Substitutions in a helical minibinder designed against PhoU

The starting design is a 65-residue, three-helix minibinder with no reliably predicted position on its target, the phosphate-specific transport system accessory protein PhoU from Bacillales. All structures and binding effects described here are inferred by computation, not observed in experiments.

Target sequence: MVMRELFDKELKSLHDKLIHMSQLSIQRLSDSVDALADHDVTLANEIKEKDVEINKLEEEINDAVILTIARQQPVATDLRRLMVLVKIAGDMERVGDYAVNIAKETERIGSQQHLKQLPMIQQMKDKVVSILRLTLDAFVAEDVEQAQHIAKLDDEIDTMYGQLIRDLLGSGVEQPEQLPQITQLAFICRYLERSADHATNMAEQLLYLRNGKHVDLN

Starting binder sequence: SAEDERRRRIAQANQQVLRNGAEDADTENARRALLRIIEIIQQAPPAIILPLLIRLLLEFFLHVP

Folding the sequences together gives this model.
């Protein structure tokens, strides 16, 4: 097998593993907010227990990239492709971590009646999951135009985050006995906003791959 | 006294946060500290402390000075 055909085969294998890892992380994020909304402690515990799968996939990607560099000594664009995979795997591991953090709040909130802001938090989650999926699709397709569009979608999520935080904390002025749950929901919103920032980081990595220069889409 | 017990509980909560370690250590530590402080202040806060607490939470979550 010629060196180029071997590199292309290894790159394909790494892409497939990254896609699988990313789909798991995004699904766990979606499930974590669903578990919260449904008071589903069983699902929340599964999310926490199975996070090791995502961490192991990241480790496998990192190890395989190191081996590919050592064996095939790629340069220029090919080296950038490998480094981008490592960075995106890190972004997706962080999304998995935020899903675990949200799942932890489900157990901590327990059977308490949900505050009125929960439906808007679910809407924010749907938008965050959508931007992560769109960004993964853009990365797979090397769609630079879609990558540039991600920043506009993230701005919408940032606006929604600010509105939610102000509404939650405004409720705390009127009903200060609710401040513990208000704060827990505010952290859930922060975890969602942070997850959307990782979509923007992924889009920046695609632009870096095509341009050879970092682009700040925040 | 009740105030002495509250101060002791605050100190224990802060020590536990430092010991536990978290996946996002800065965020999880901040979360524990904020929830502990809110819990203690709610037991006996003067009316003036609530607006200051809300402002602190806004500054933390929205990153405004």
């Amino acid at each position: 097998m010629v060196m180029r055909e071997l590199f292309d085969k290894e790159l394909k294998s790494l892409h497939d593993k990254l896609i699988h890892m990313s789909q798991l992380s995004i699904q766990r994020l979606s499930d974590s907010v669903d578990a919260l909304a449904d008071h589903d402690v069983t699902l929340a515990n599964e999310i926490k227990e199975k996070d090791v799968e995502i961490n192991k996939l990241e480790e496998e990607i990192n190890d395989a990239v190191i081996l590919t560099i050592a064996r095939q000594q790629p340069v220029a664009t090919d080296l950038r492709r490998l480094m981008v995979l490592v960075k995106i795997a890190g972004d997706m591991e962080r999304v998995g971590d935020y899903a675990v953090n949200i799942a932890k709040e489900t157990e901590r909130i327990g059977s308490q009646q949900h505050l009125k802001q929960l439906p808007m938090i679910q809407q924010m989650k749907d938008k965050v999951v959508s931007i992560l999926r769109l960004t993964l699709d853009a990365f797979v397709a090397e769609d630079v135009e879609q990558a540039q569009h991600i920043a506009k979608l993230d701005d919408e999520i940032d606006t929604m985050y600010g509105q939610l935080i102000r509404d939650l904390l405004g409720s705390g002025v009127e009903q200060p006995e609710q401040l513990p749950q208000i704060t827990q929901l505010a952290f859930i919103c922060r975890y969602l906003e942070r997850s959307a920032d990782h979509a923007t980081n992924m889009a920046e990595q695609l632009l870096y791959l095509r341009n050879g220069k970092h682009v700040d889409l925040n | 006294s009740a105030e002495d017990e509250r101060r002791r509980r605050i100190a224990q909560a802060n020590q536990q946060v430092l010991r536990n370690g978290a996946e996002d250590a800065d965020t999880e530590n901040a979360r524990r500290a904020l929830l502990r402080i809110i819990e203690i202040i709610q037991q006996a806060p003067p009316a003036i402390i609530l607006p200051l607490l809300i402002r602190l939470l806004l500054e933390f979550f929205l990153h405004v000075p």

The first variant combines binder substitutions Asn14→Thr and Asn20→His in helix 1 with Leu35→Glu in helix 2, at positions with no assignable contacts. It outperforms the start in silico, and all three are carried forward. The binder now adopts a defined pose, although none of the new residues touches the target consistently. Their contacts do not explain the gain, and no single substitution can be credited.

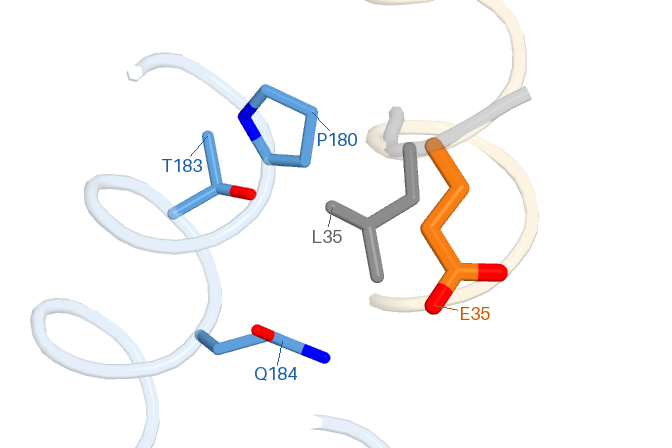
Binder Leu35→Glu with target Pro180, Thr183 and Gln184, showing the old side chain in gray, the new one in orange and target residues in blue. Throughout, dashed lines are the polar contacts of just the one model drawn; the description keeps to bonds found in a majority of the models.

In helix 3, Leu50→Tyr replaces a leucine resting against target Val173 and Pro176. This variant ranks lower than the best design so far and is dropped. Its placement becomes uncertain, perhaps because the larger, more polar tyrosine fits this nonpolar patch poorly.

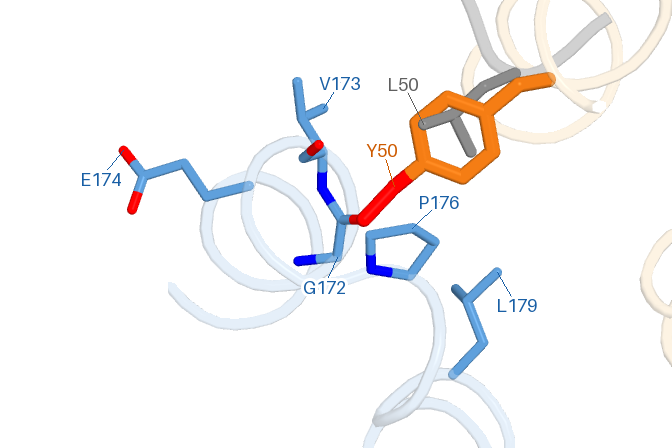
Binder Leu50→Tyr with target Val173, Pro176 and Leu179.

Phe61→Met alters a helix 3 residue that lies against target Ile165, Ala186, Phe187 and Arg190 and makes a backbone hydrogen bond to target Tyr161. The variant underperforms by a wide margin in silico, so Phe61 stays. No dependable pose emerges, suggesting that a flexible hydrophobic chain cannot replace the broad, rigid ring.

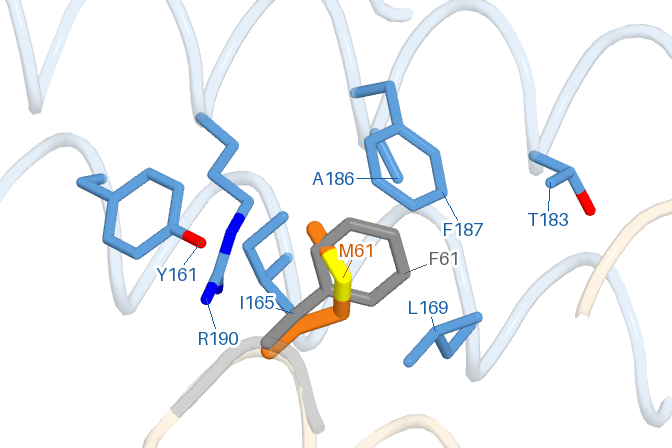
Binder Phe61→Met with target Ile165, Ala186, Phe187 and Arg190.

Phe61→Ile puts a branched aliphatic side chain in the same pocket. It ranks far lower and is discarded. The binder again lacks a settled position, so the pocket appears to need phenylalanine's size and shape as well as its hydrophobicity.

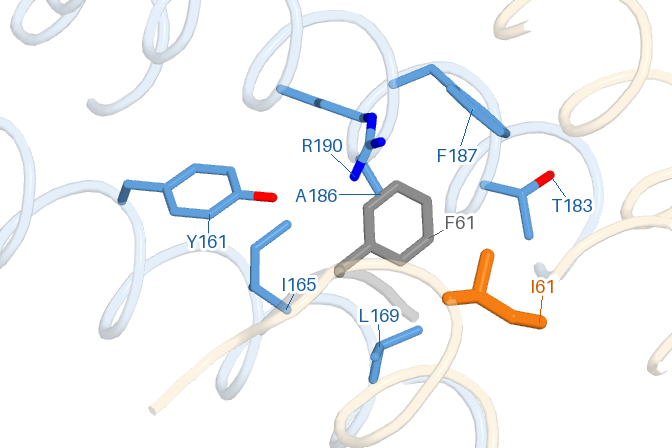
Binder Phe61→Ile, overlaid on the earlier pose, with target Ile165, Ala186 and Phe187.

The neighboring substitution, Phe60→Leu, removes a ring that contacts target Phe187 and Arg190. The ranking is essentially unchanged, and Phe60 is retained. Leucine only grazes those residues, while binder Asp24 gains a hydrogen bond to target Tyr98 and binder Leu53 meets target Leu179. Either this ring contributes little or the new contacts offset its loss.

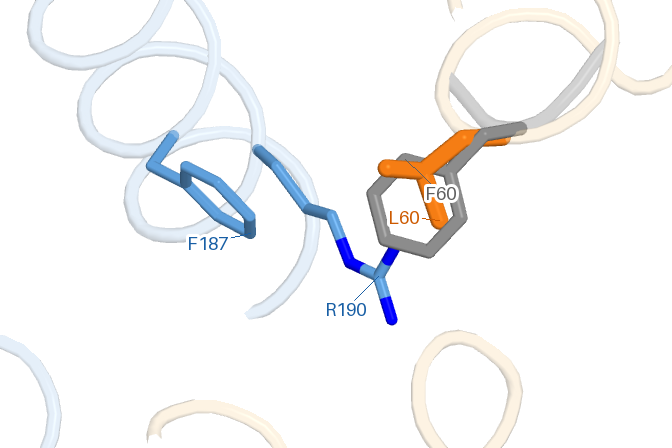
Binder Phe60→Leu with target Phe187 and Arg190.

Leu62→Phe enlarges a helix 3 side chain that sits against target Ile165 and Arg166. The variant underperforms in silico and is set aside. It cannot be placed with confidence, possibly because a second ring crowds the surface beside binder Phe61.

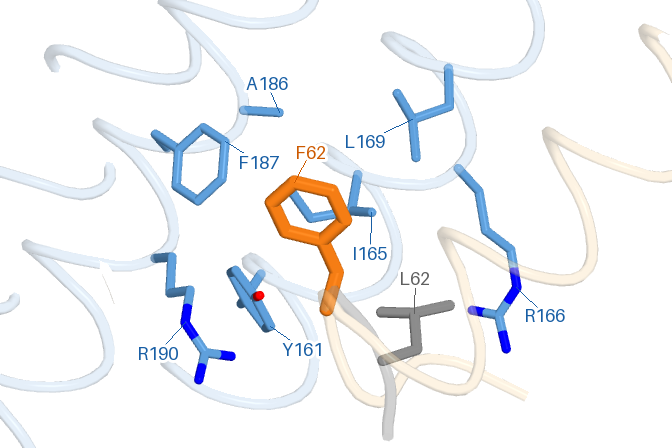
Binder Leu62→Phe with target Ile165, Arg166 and Leu169.

In helix 1, Asp24→Leu replaces an acidic residue in marginal contact with target Arg190 and Arg194. This variant ranks far higher and becomes the best design so far. The pose shifts, with Leu24 lying against target Glu105 and Phe187 and making a backbone hydrogen bond to target Tyr191. Binder Ile10 now reaches target Pro176, and binder Val17 reaches target Leu179 and Pro180, while binder Phe60 and Leu62 lose contact with target Arg190 and Arg166, respectively. Leucine is easier to bury than a charged aspartate and favors helix formation, either of which may help seat helix 1.

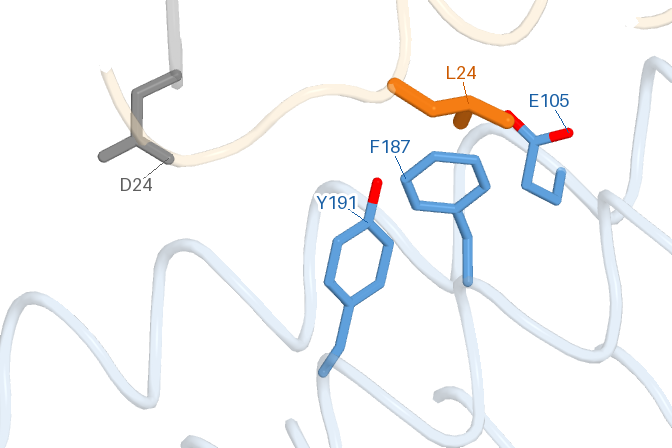
Binder Asp24→Leu with target Glu105, Phe187 and Tyr191, the old binder overlaid on the new pose.

Arg6→Val changes a residue early in helix 1 that only brushes target Val173. The result ranks far lower, and Arg6 is kept. Valine makes no lasting target contact, and the helix's interactions rearrange: binder Arg9 meets target Glu177 and Pro180, binder Gln16 moves from target Pro180 to Thr183, and binder Ile10 and Val17 lose target Pro176 and Leu179, respectively. The lost nonpolar packing may explain more than arginine's own faint contact does.

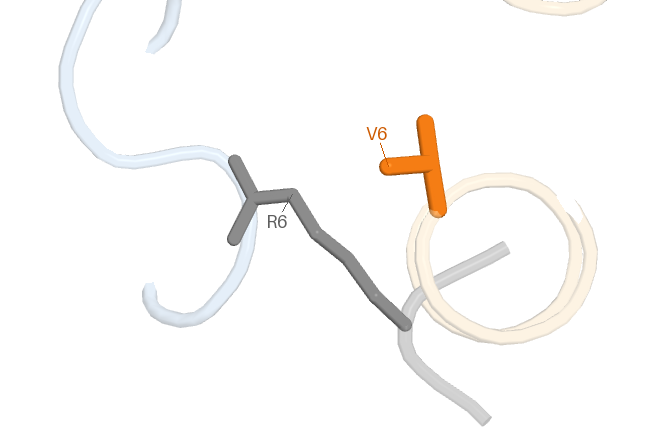
Binder Arg6→Val, with the old binder overlaid on the new pose.

Phe61→Thr introduces a small polar residue where the ring meets target Ile165, Ala186, Phe187 and Arg190. In silico it underperforms heavily and is not adopted. The pose is unresolved, consistent with threonine, like methionine and isoleucine, failing to fill the space the ring occupies.

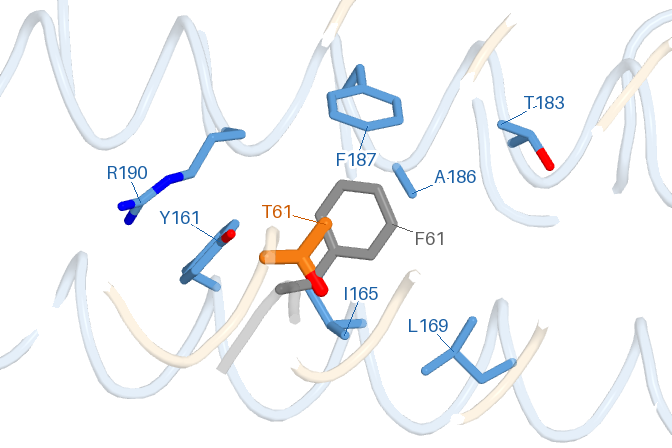
Binder Phe61→Thr with target Ile165, Ala186, Phe187 and Arg190.

Leu50→Glu places a charge on a position that now contacts target Pro176. The variant ranks lower, leaving leucine in place. Glutamate lies against target Leu179 instead, and binder Arg9 touches target Pro176 and Glu177, hydrogen bonding to the proline's backbone. Binder Ile10, Gln16 and Val17 lose their respective contacts with target Pro176, Pro180 and Leu179. Together with the tyrosine result, this suggests a preference for a medium-sized nonpolar residue.

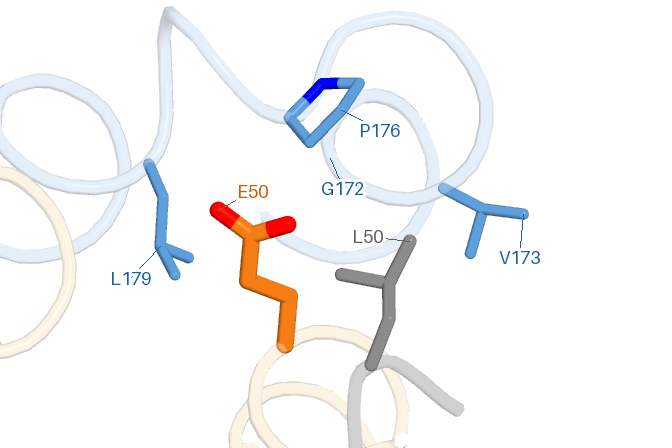
Binder Leu50→Glu with target Val173, Pro176 and Leu179.

Glu23→Thr replaces a helix 1 residue that forms a salt bridge with target Arg108. This variant ranks far below the best design so far and is dropped. No reliable pose remains. Loss of the charge pair is a plausible cause, though threonine's weaker helix preference may also contribute.

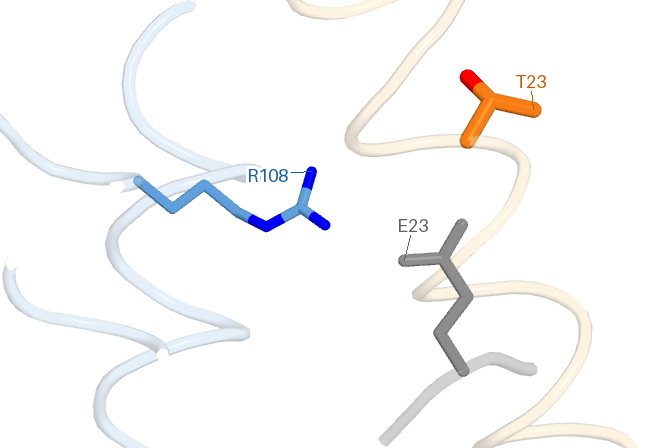
Binder Glu23→Thr, overlaid on the earlier pose, with target Arg108.

The next variant combines Leu57→Tyr, Leu58→His and Leu62→Tyr in helix 3, where the leucines together cover target Ile165, Arg166 and Leu169. It underperforms sharply in silico, and all three leucines are retained. The binder has no clear placement. Bulkier, more polar rings probably disrupt this aliphatic face, but their individual effects cannot be separated.

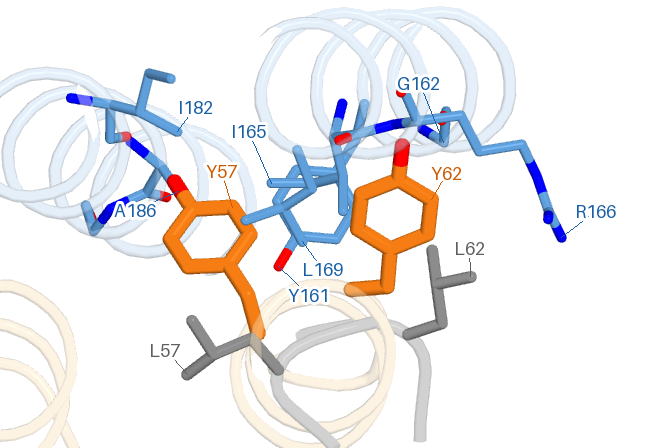
Binder Leu57→Tyr and Leu62→Tyr, overlaid on the earlier pose, with target Ile165, Arg166 and Leu169.

Ala13→Thr enlarges a helix 1 residue that rests on target Pro180. The design ranks much lower, so alanine stays. Its pose becomes uncertain, perhaps because the close approach to the proline leaves no room for a branched, polar side chain.

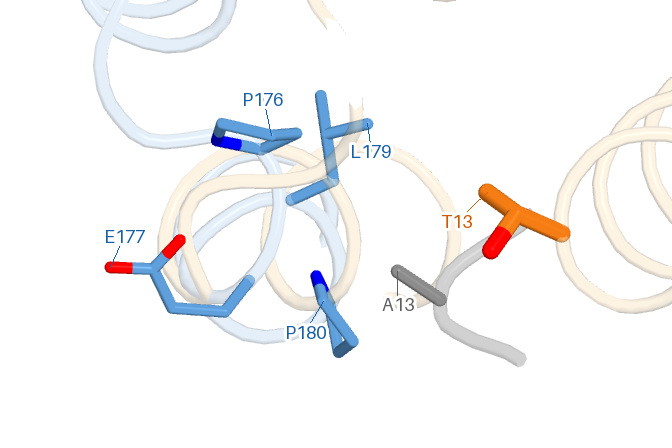
Binder Ala13→Thr, overlaid on the earlier pose, with target Pro176, Leu179 and Pro180.

Leu58→Val shortens a helix 3 side chain touching target Arg166 and Leu169. It ranks about level with the best design so far and is not carried forward. Valine keeps only the Leu169 contact, and binder Phe61 now touches that target residue too. A smaller aliphatic side chain thus seems tolerable here.

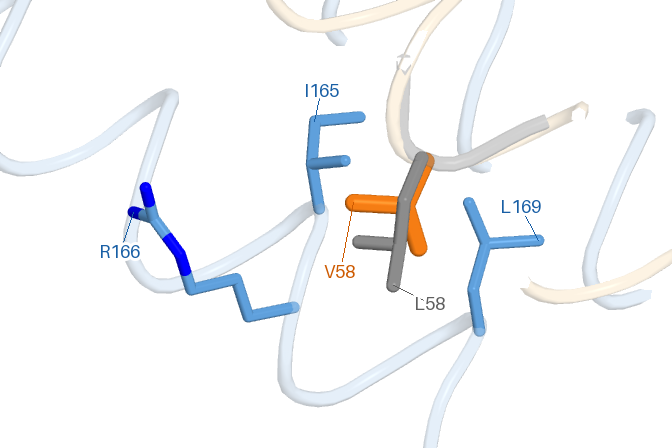
Binder Leu58→Val with target Ile165, Arg166 and Leu169.

Gln15→Ile changes a helix 1 residue with no persistent target contact. The variant outperforms the best design so far in silico and is kept. Isoleucine makes no steady contact either, but binder Arg6 gains a salt bridge with target Glu177, and binder Ile10 meets target Glu177 and Leu179. Binder Gln16, Val17 and His20 lose contact with target Pro180, Leu179 and Gln184, respectively. The benefit is probably indirect, arising from how helix 1 sits.

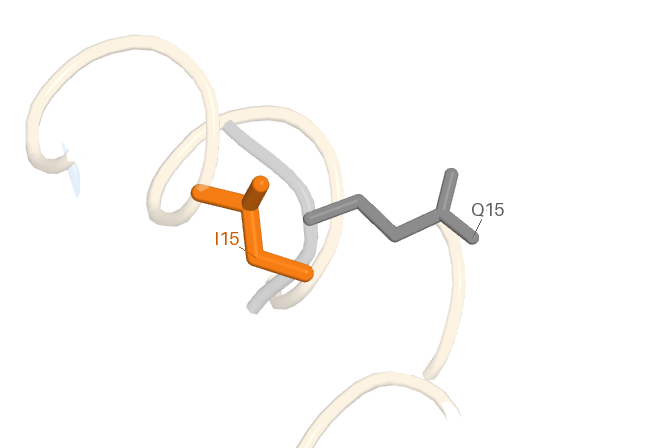
Close-up of binder Gln15→Ile.

The best design overall carries Asn14→Thr, Gln15→Ile, Asn20→His, Asp24→Leu and Leu35→Glu. It ranks far higher than the start, and its interface is predicted with confidence.

Final binder sequence: SAEDERRRRIAQATIQVLRHGAELADTENARRALERIIEIIQQAPPAIILPLLIRLLLEFFLHVP

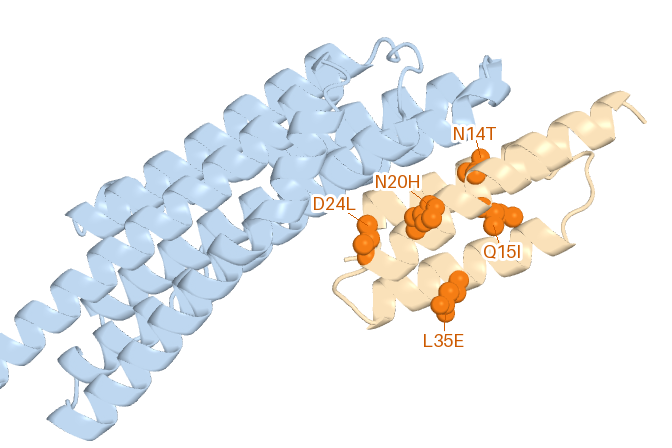
The final complex, with the target in pale blue, the binder in pale orange and side chains that differ from the start as orange spheres.

The predictions favor a binder that covers PhoU's helical surface with a largely nonpolar face. On helix 3, they favor phenylalanine at position 61, set among target Ile165, Ala186, Phe187 and Arg190. Around it, aliphatic binder residues Ile54, Leu57, Leu58 and Leu62 cover the patch around target Ile165 and Leu169. Binder position 50 prefers leucine, while position 58 tolerates valine and position 60 tolerates leucine.

On helix 1, the favored arrangement places binder Ile10 against target Pro176 and Leu179, a small Ala13 against target Pro180, and Thr14, Val17 and Leu18 across target Thr183 and Phe187. Leucine is strongly preferred over aspartate at binder position 24, where it ends up against target Asn101. Polar contacts complete the modelled interface: binder Arg6 pairs with target Glu177, binder Asp26 hydrogen bonds to target Tyr98, and the binder's tail makes backbone hydrogen bonds to target Arg190 and Arg194. Binder Glu23 also appears worth keeping, although in the final model it is binder His20 that contacts target Arg108.

The predictions disfavor methionine, isoleucine or threonine at binder position 61, an aromatic ring at 62, tyrosine or glutamate at 50, threonine at 13 or 23, and valine in place of the arginine at 6.